# Nanobody variants against Flowering-promoting factor 1

The target was Flowering-promoting factor 1, a small land-plant protein involved in the control of flowering. Its site comprised a helical face and neighbouring strands and loops, with both nonpolar and charged side chains.

Target sequence: MAGVWVFKNGVYRLVENPQADAQARKVLVHLPSGEVISSYSSLEQILRGLGWERYHGGGDAGLIRFHKHNSNDLICIPRDFSKFNSVHMFDIVVKNPNIFHVRDRS

Starting nanobody (VHH) sequence: QVQLVESGGGLVQPGGSLRLSCAASGFTFSEANLIWVRQAPGKGPEWIAYINEKSRTLRDDSTKGRFTISRDNAKNTLYLQMTSLKPEDTALYYCARYDPRLASVDYRGPGTQVTVSS

Predicted structure:
């Protein structure tokens, strides 16, 4: 699993190593269905079923945000799916116990 | 100013254990989300464990349950308990603060070296 951390625009970002094409990426799995999340449309549909709704405030056009009723929790993910990486997946898992799993792509 | 300072690394034999610490200052630790990341020579960074402000945790499957993240908010310290260490665990280990509102890491420590060899 190759990549390098770069500091850009005030944040650390993982830059995928294009020379490691055979390296597995992490995937987010929806445990009840067995679905590997391959698009934000699938993820959003699942999150809506769990009580999350798109939050249109917050200002950063590079992010997609979800909030949940009766909670201060937010899920924020990069709008560009290619930037969706394991730390975003970890945050989704801990905010939805027993629903998601992060694993290596087979 | 924000500081994250790791300690507890060193040379250890295969099968051994280490406990890494990450001492934090300059921010409200109890409200922070924190991660452990490792980077081996010639390889990219690998996310290995996550803990949010409510102490809910996740660890990466690649460690096969051998590593446990925890936090002590009274001591402003993040921990990584490593057991059954293998040569492939040899890496620089560092902690980082994750900002879930910005979906990004905004600070990391310099790291502590873990070397697993006979």
């Amino acid at each position: 699993m190759a990549g390098v951390w770069v500091f850009k625009n005030g944040v650390y970002r993982l830059v995928e190593n294009p020379q490691a094409d055979a390296q597995a990426r992490k995937v987010l799995v929806h445990l009840p269905s067995g679905e590997v999340i391959s698009s934000y449309s699938s993820l959003e549909q699942i999150l809506r079923g769990l009580g999350w709704e798109r939050y249109h405030g917050g200002g950063d056009a590079g992010l997609i945000r979800f909030h949940k009723h009766n909670s201060n929790d937010l899920i924020c993910i990069p709008r560009d799916f290619s930037k969706f990486n394991s730390v975003h997946m970890f945050d989704i898992v801990v905010k939805n116990p027993n629903i998601f799993h992060v694993r290596d792509r087979s | 100013q924000v500081q994250l300072v790791e300690s507890g690394g060193g040379l250890v034999q295969p099968g051994g254990s280490l406990r890494l610490s990450c001492a934090a200052s300059g921010f409200t630790f109890s409200e922070a989300n924190l991660i452990w990341v490792r980077q081996a020579p010639g390889k990219g960074p690998e996310w290995i464990a996550y803990i949010n402000e409510k102490s809910r945790t996740l660890r990466d499957d690649s460690t096969k349950g051998r590593f446990t993240i925890s936090r002590d908010n009274a001591k402003n310290t993040l921990y990584l308990q490593m057991t059954s260490l293998k040569p492939e665990d040899t890496a620089l280990y560092y902690c980082a603060r994750y900002d879930p509102r910005l979906a990004s890491v905004d600070y990391r420590g310099p790291g502590t070296q873990v070397t697993v060899s006979s």

All structures and effects on binding were computed rather than measured. Residues were numbered sequentially along each chain. Each round applied a mutation to the best design so far, termed the reference, and compared the two.

## 1. N52L

With N52L, the binder was predicted to bind worse. In CDR2, Asn52 lay against target Val94. Leucine kept that contact and also reached target Lys95, while elsewhere binder Arg56 gained a salt bridge to target Asp73 and binder Ile35 lost its packing on target Val87. These mixed changes did not readily explain the decline, and Asn52 was retained.

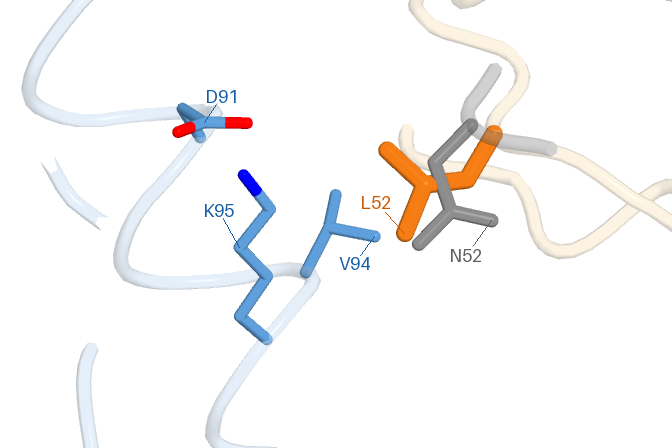
N52L beside target Asp91, Val94 and Lys95, with the old side chain in gray, the new one in orange and target residues in blue. In every panel, a dashed line is a polar contact in that particular model; the text goes by what most predictions agree on, which may be fewer bonds.

## 2. A103K

A103K made predicted binding far worse. Ala103, in CDR3, rested against target Cys76 and formed a backbone hydrogen bond to target His88. The lysine variant could not be placed reliably on the target and was rejected. A long, charged side chain probably could not reproduce the close fit of alanine.

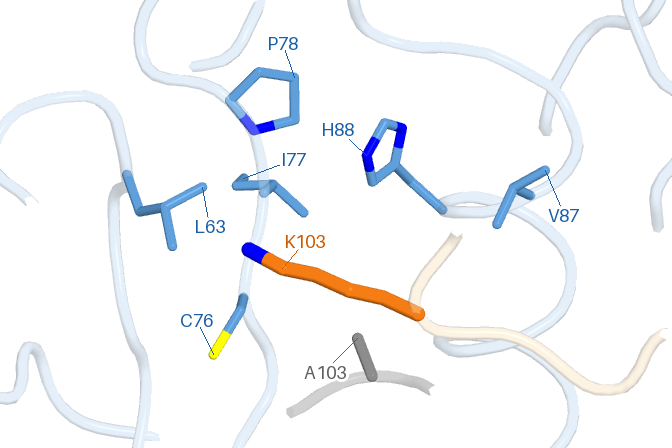
A103K with target Leu63, Cys76, Val87 and His88.

## 3. Y50K

For Y50K, the computed verdict was strongly unfavorable. Tyr50, in CDR2, contacted Phe90, Asp91 and Val94 on the target helix and hydrogen-bonded to Asp91. Lysine gave no dependable model of the complex. Although it could in principle pair with aspartate, it lacks the broad ring that presumably suited the surrounding nonpolar surface. Tyr50 stayed.

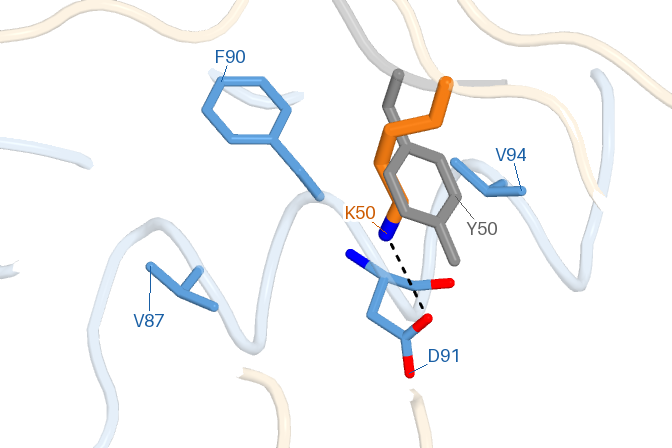
Y50K with target Val87, Phe90, Asp91 and Val94.

## 4. Y107F

Relative to the reference, Y107F was predicted to be neutral. Both tyrosine and phenylalanine at this CDR3 position only grazed target Tyr12, suggesting that the hydroxyl contributed little. The mutation was not adopted.

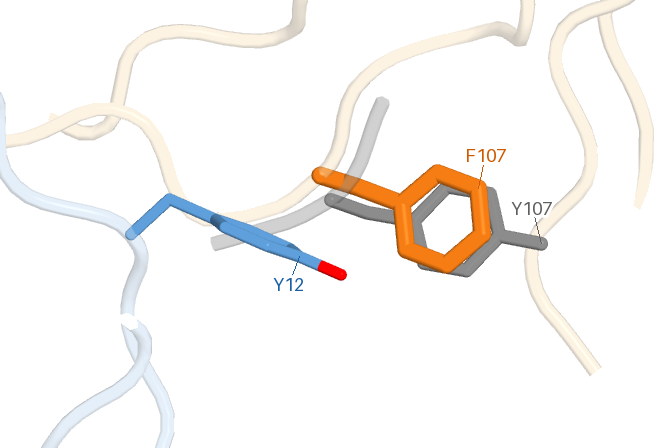
Y107F beside target Tyr12.

## 5. Y50R

In the Y50R variant, the modelled interaction was greatly weakened. No reliable arrangement replaced the contacts of binder Tyr50 with the target helix. As with lysine, a flexible cation apparently could not stand in for the phenol ring, even next to target Asp91. The reference was unchanged.

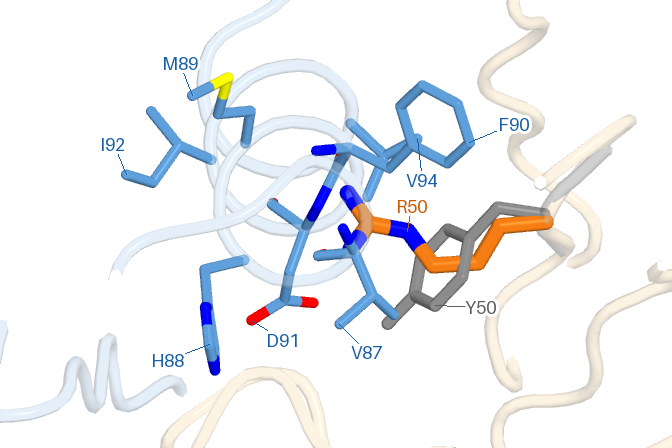
Y50R laid onto the pose of the earlier design, with target Val87, Phe90, Asp91 and Val94.

## 6. A103V

As for A103V, the binder ended up with far poorer predicted binding and was discarded. Whereas binder Ala103 met target Cys76 and His88, the valine variant had no well-defined binding mode. Valine is uncharged and only modestly larger, which pointed to shape as the constraint: branching next to the backbone may have obstructed the hydrogen bond.

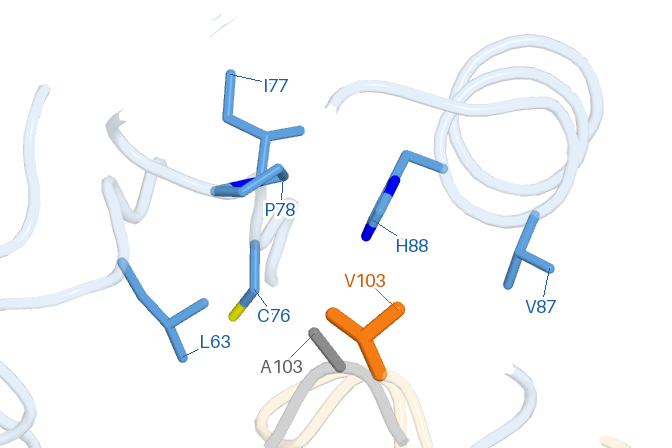
A103V among target Cys76, Ile77, Pro78 and His88.

## 7. A103G

A103G made the nanobody bind far worse in the prediction. Its placement became uncertain, leaving no contacts to compare with those of alanine. Glycine removes the methyl group that met target Cys76 and loosens the backbone that bonded to target His88, so either effect could have contributed. Alanine was kept.

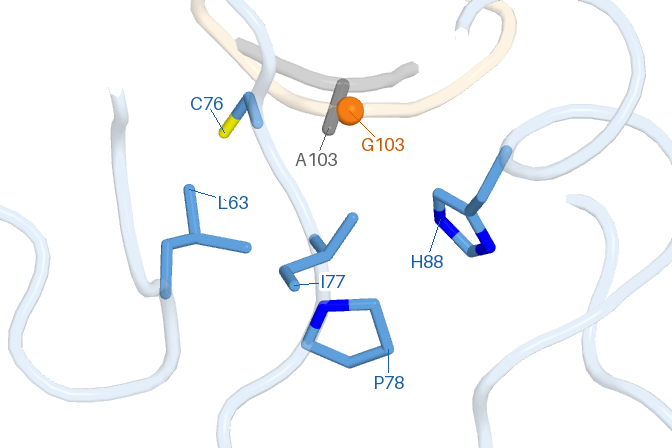
A103G with target Leu63, Cys76 and His88.

## 8. A103M

The predicted verdict on A103M was strongly unfavorable. No trustworthy complex emerged, and the mutation was dropped. Methionine is nonpolar, unbranched and flexible, yet it apparently could not adapt to the space that binder Ala103 occupied beside target Cys76.

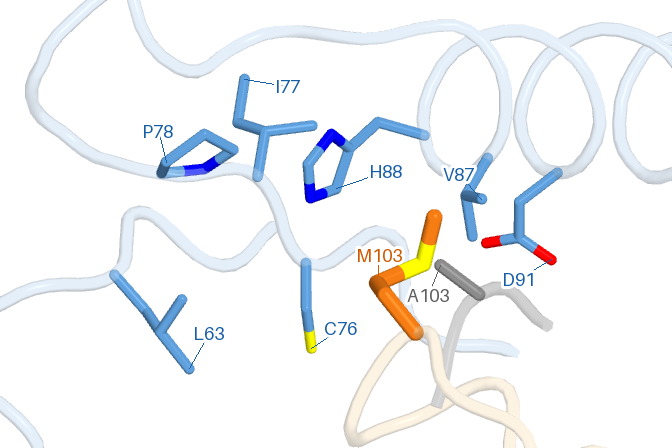
A103M with target Cys76, Val87, His88 and Asp91.

## 9. P100V

P100V was predicted to benefit binding relative to the reference. Pro100, in CDR3, made only glancing contact with target Cys76, Asp91 and Lys95, whereas valine packed against Leu74 on a target strand. This hydrophobic pairing plausibly accounted for the gain, perhaps helped by release of proline's backbone constraint. P100V was carried forward.

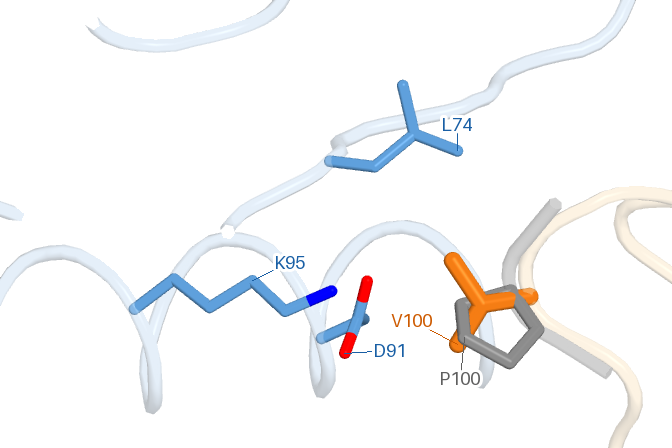
P100V with target Leu74, Asp91 and Lys95.

## 10. I35T

In the I35T variant, the computed interaction was strengthened. Ile35, in CDR1, only brushed target Val87 in the reference, and threonine made no persistent target contact. Elsewhere, binder Ser62 gained a hydrogen bond to target Lys26, and target Trp5 gained packing from binder Arg108 while losing packing from binder Trp47 and a hydrogen bond with binder Tyr94. The benefit of the smaller, more polar residue therefore seemed indirect. I35T joined P100V in the reference.

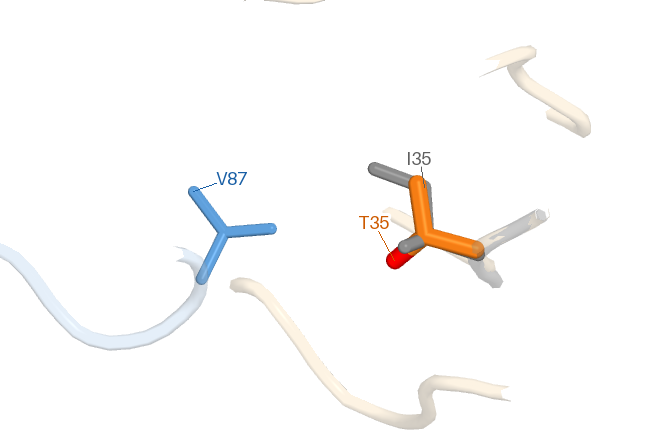
I35T beside target Val87.

## 11. D106F

With D106F, the binder was expected to bind worse. Asp106, in CDR3, lay at the margin of target Val11 and Tyr12, and phenylalanine settled against target Arg13. Among other changes, binder Trp47 lost its packing on target Phe90, binder Ser62 lost its bond to target Lys26, and binder Asp60 approached the like-charged target Asp104. These costs may have outweighed the added packing, and Asp106 remained.

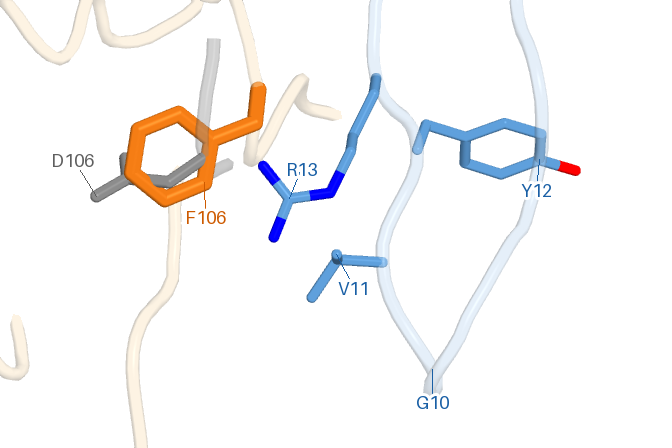
D106F with target Val11, Tyr12 and Arg13.

## 12. Y98N

Y98N made modelled binding far worse. Both residues at this CDR3 position contacted target Val87, but with asparagine the nanobody shifted on the target. Framework Val37 lost contact with target Trp5, as did framework Pro45 and Trp47 with target Leu14. Binder Lys54 engaged target Asn72, while binder Glu53 came near another acid, target Asp91. The aromatic ring, which was retained, probably helped to orient the whole domain.

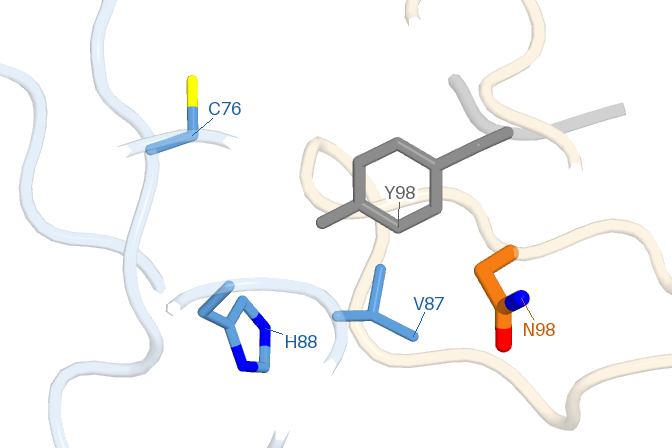
Y98N with target Cys76, Val87 and His88.

## 13. Y50A

For Y50A, the prediction was strongly unfavorable. Binder Tyr50 spanned target Val87, Phe90, Asp91 and Val94 in the reference, whereas the alanine variant could not be positioned with confidence and was rejected. Because alanine adds no charge, loss of the ring and its hydrogen-bonding hydroxyl was the simplest explanation shared with lysine and arginine.

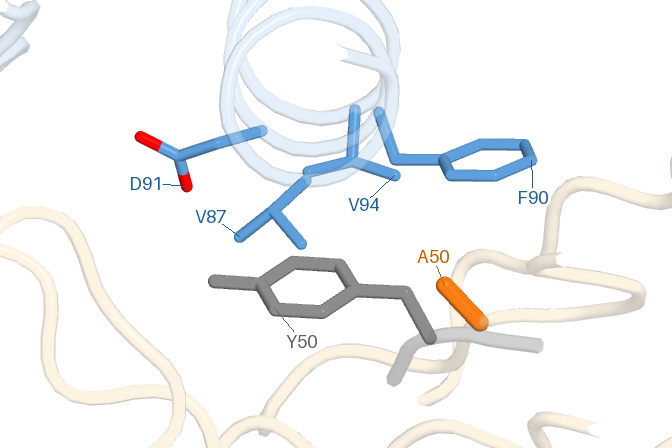
Y50A with target Val87, Phe90, Asp91 and Val94.

## 14. A103Y

A103Y was predicted to be highly detrimental relative to the reference. The fit of binder Ala103 against target Cys76 and His88 gave way to an unresolved complex, and the variant was set aside. Together with the earlier substitutions, this suggested a site that needed a methyl group and had room for little more.

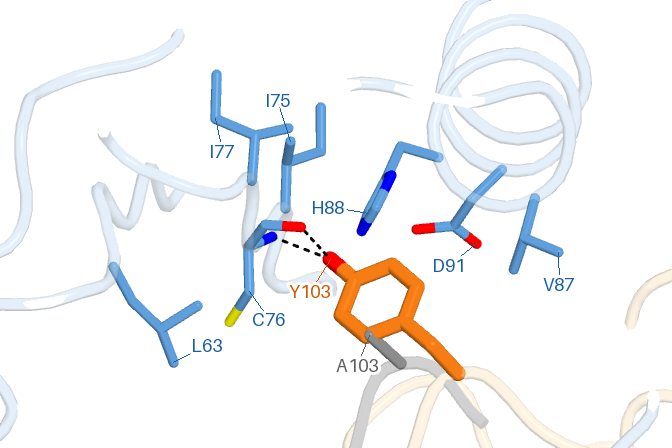
A103Y with target Leu63, Cys76, Val87 and His88.

## 15. L58A

In the L58A variant, the predicted interaction was strengthened. Leu58, in CDR2, contacted target Phe90, Val93 and Val102, and alanine kept the first two. Framework Asp61 gained a backbone-to-backbone hydrogen bond with target Val102, and framework Asp60 packed against target Lys26. Trimming the side chain may have let this segment settle closer, although binder Asp60 also neared the acidic target Asp104 and binder Ser62 lost its bond to target Lys26. L58A was carried forward.

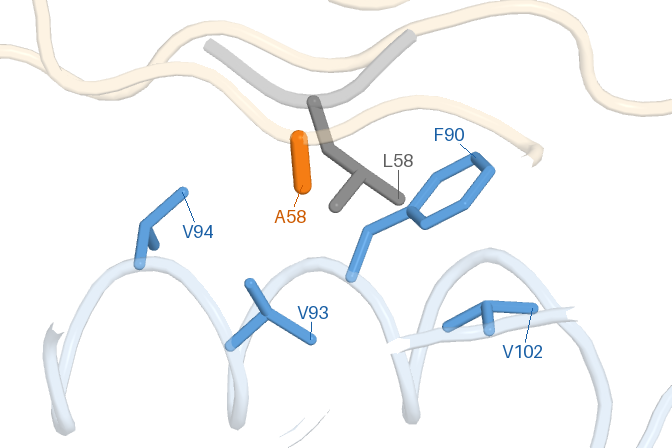
L58A with target Phe90, Val93, Val94 and Val102.

## 16. A58G

As for A58G, computed binding ended up worse. Binder Ala58 sat against target Phe90 and Val93, whereas glycine merely skimmed target Phe90 and Val94. Binder Trp47 gained a hydrogen bond to target Asn85, but binder Asp60 no longer packed against target Lys26. The nonpolar patch appeared to reward a small side chain over none, and Ala58 was kept.

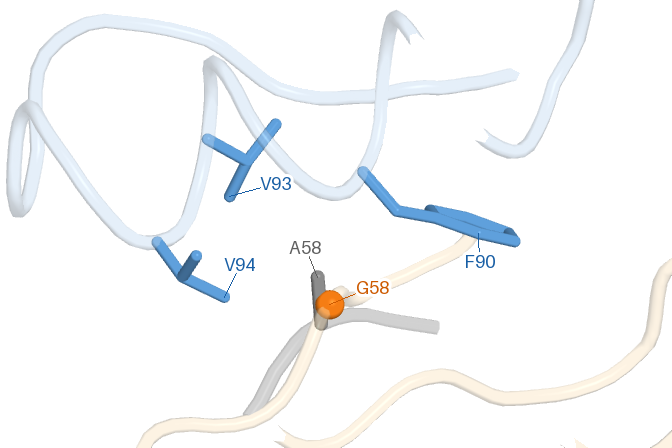
A58G with target Phe90, Val93 and Val94.

## 17. R56V

R56V made no appreciable difference to predicted binding. Arginine and valine at this CDR2 position both lay against target Val94, and binder Leu102 gained contact with target Val11. Aliphatic packing thus seemed sufficient here without a positive charge. The reference kept Arg56.

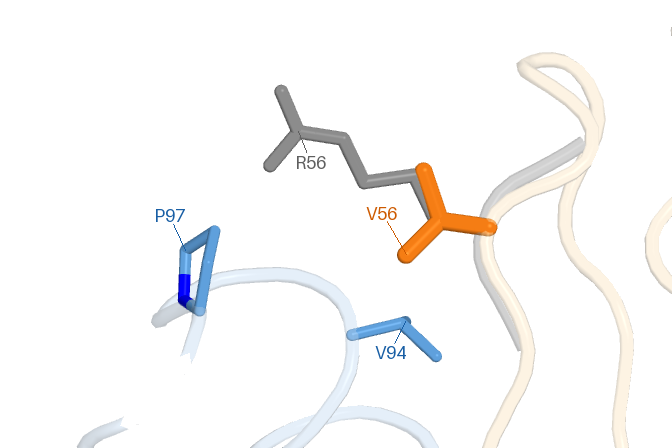
R56V with target Val94 and Pro97.

## Final design and target preferences

The best design combined I35T, L58A and P100V. Its interface was modelled with confidence, and it was predicted to bind far better than the starting nanobody.

Final sequence: QVQLVESGGGLVQPGGSLRLSCAASGFTFSEANLTWVRQAPGKGPEWIAYINEKSRTARDDSTKGRFTISRDNAKNTLYLQMTSLKPEDTALYYCARYDVRLASVDYRGPGTQVTVSS

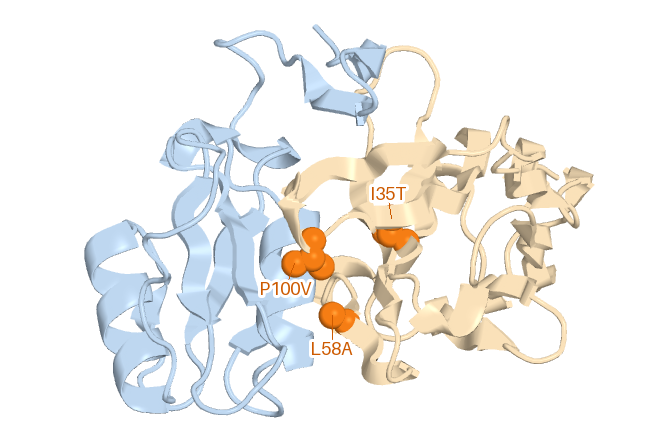
The whole final complex, with the target in pale blue, the binder in pale orange and side chains that differ from the start as orange spheres.

The predictions favored aromatic cover for the target helix: binder Tyr50 across target Val87, Phe90, Asp91 and Val94, and binder Tyr98 against target Val87. Supporting contacts, untested by mutation, included binder Trp47 on that helix, binder Val37 and Val105 on target Trp5, and salt bridges from binder Lys54 and Asp60 to target Asp73 and Lys26, respectively.

Elsewhere on the binder, they favored compact residues. Alanine was best at 103, where every replacement tried was severely penalized, and at 58, where it surpassed both leucine and glycine. Valine was preferred to proline at 100, and threonine to isoleucine at 35, while positions 56 and 107 tolerated the substitutions tried. The predictions argued against giving up the tyrosines at 50 and 98, using glycine in place of either alanine, enlarging residue 103, or introducing leucine at 52 or phenylalanine at 106, where extra local contact came with weaker computed binding.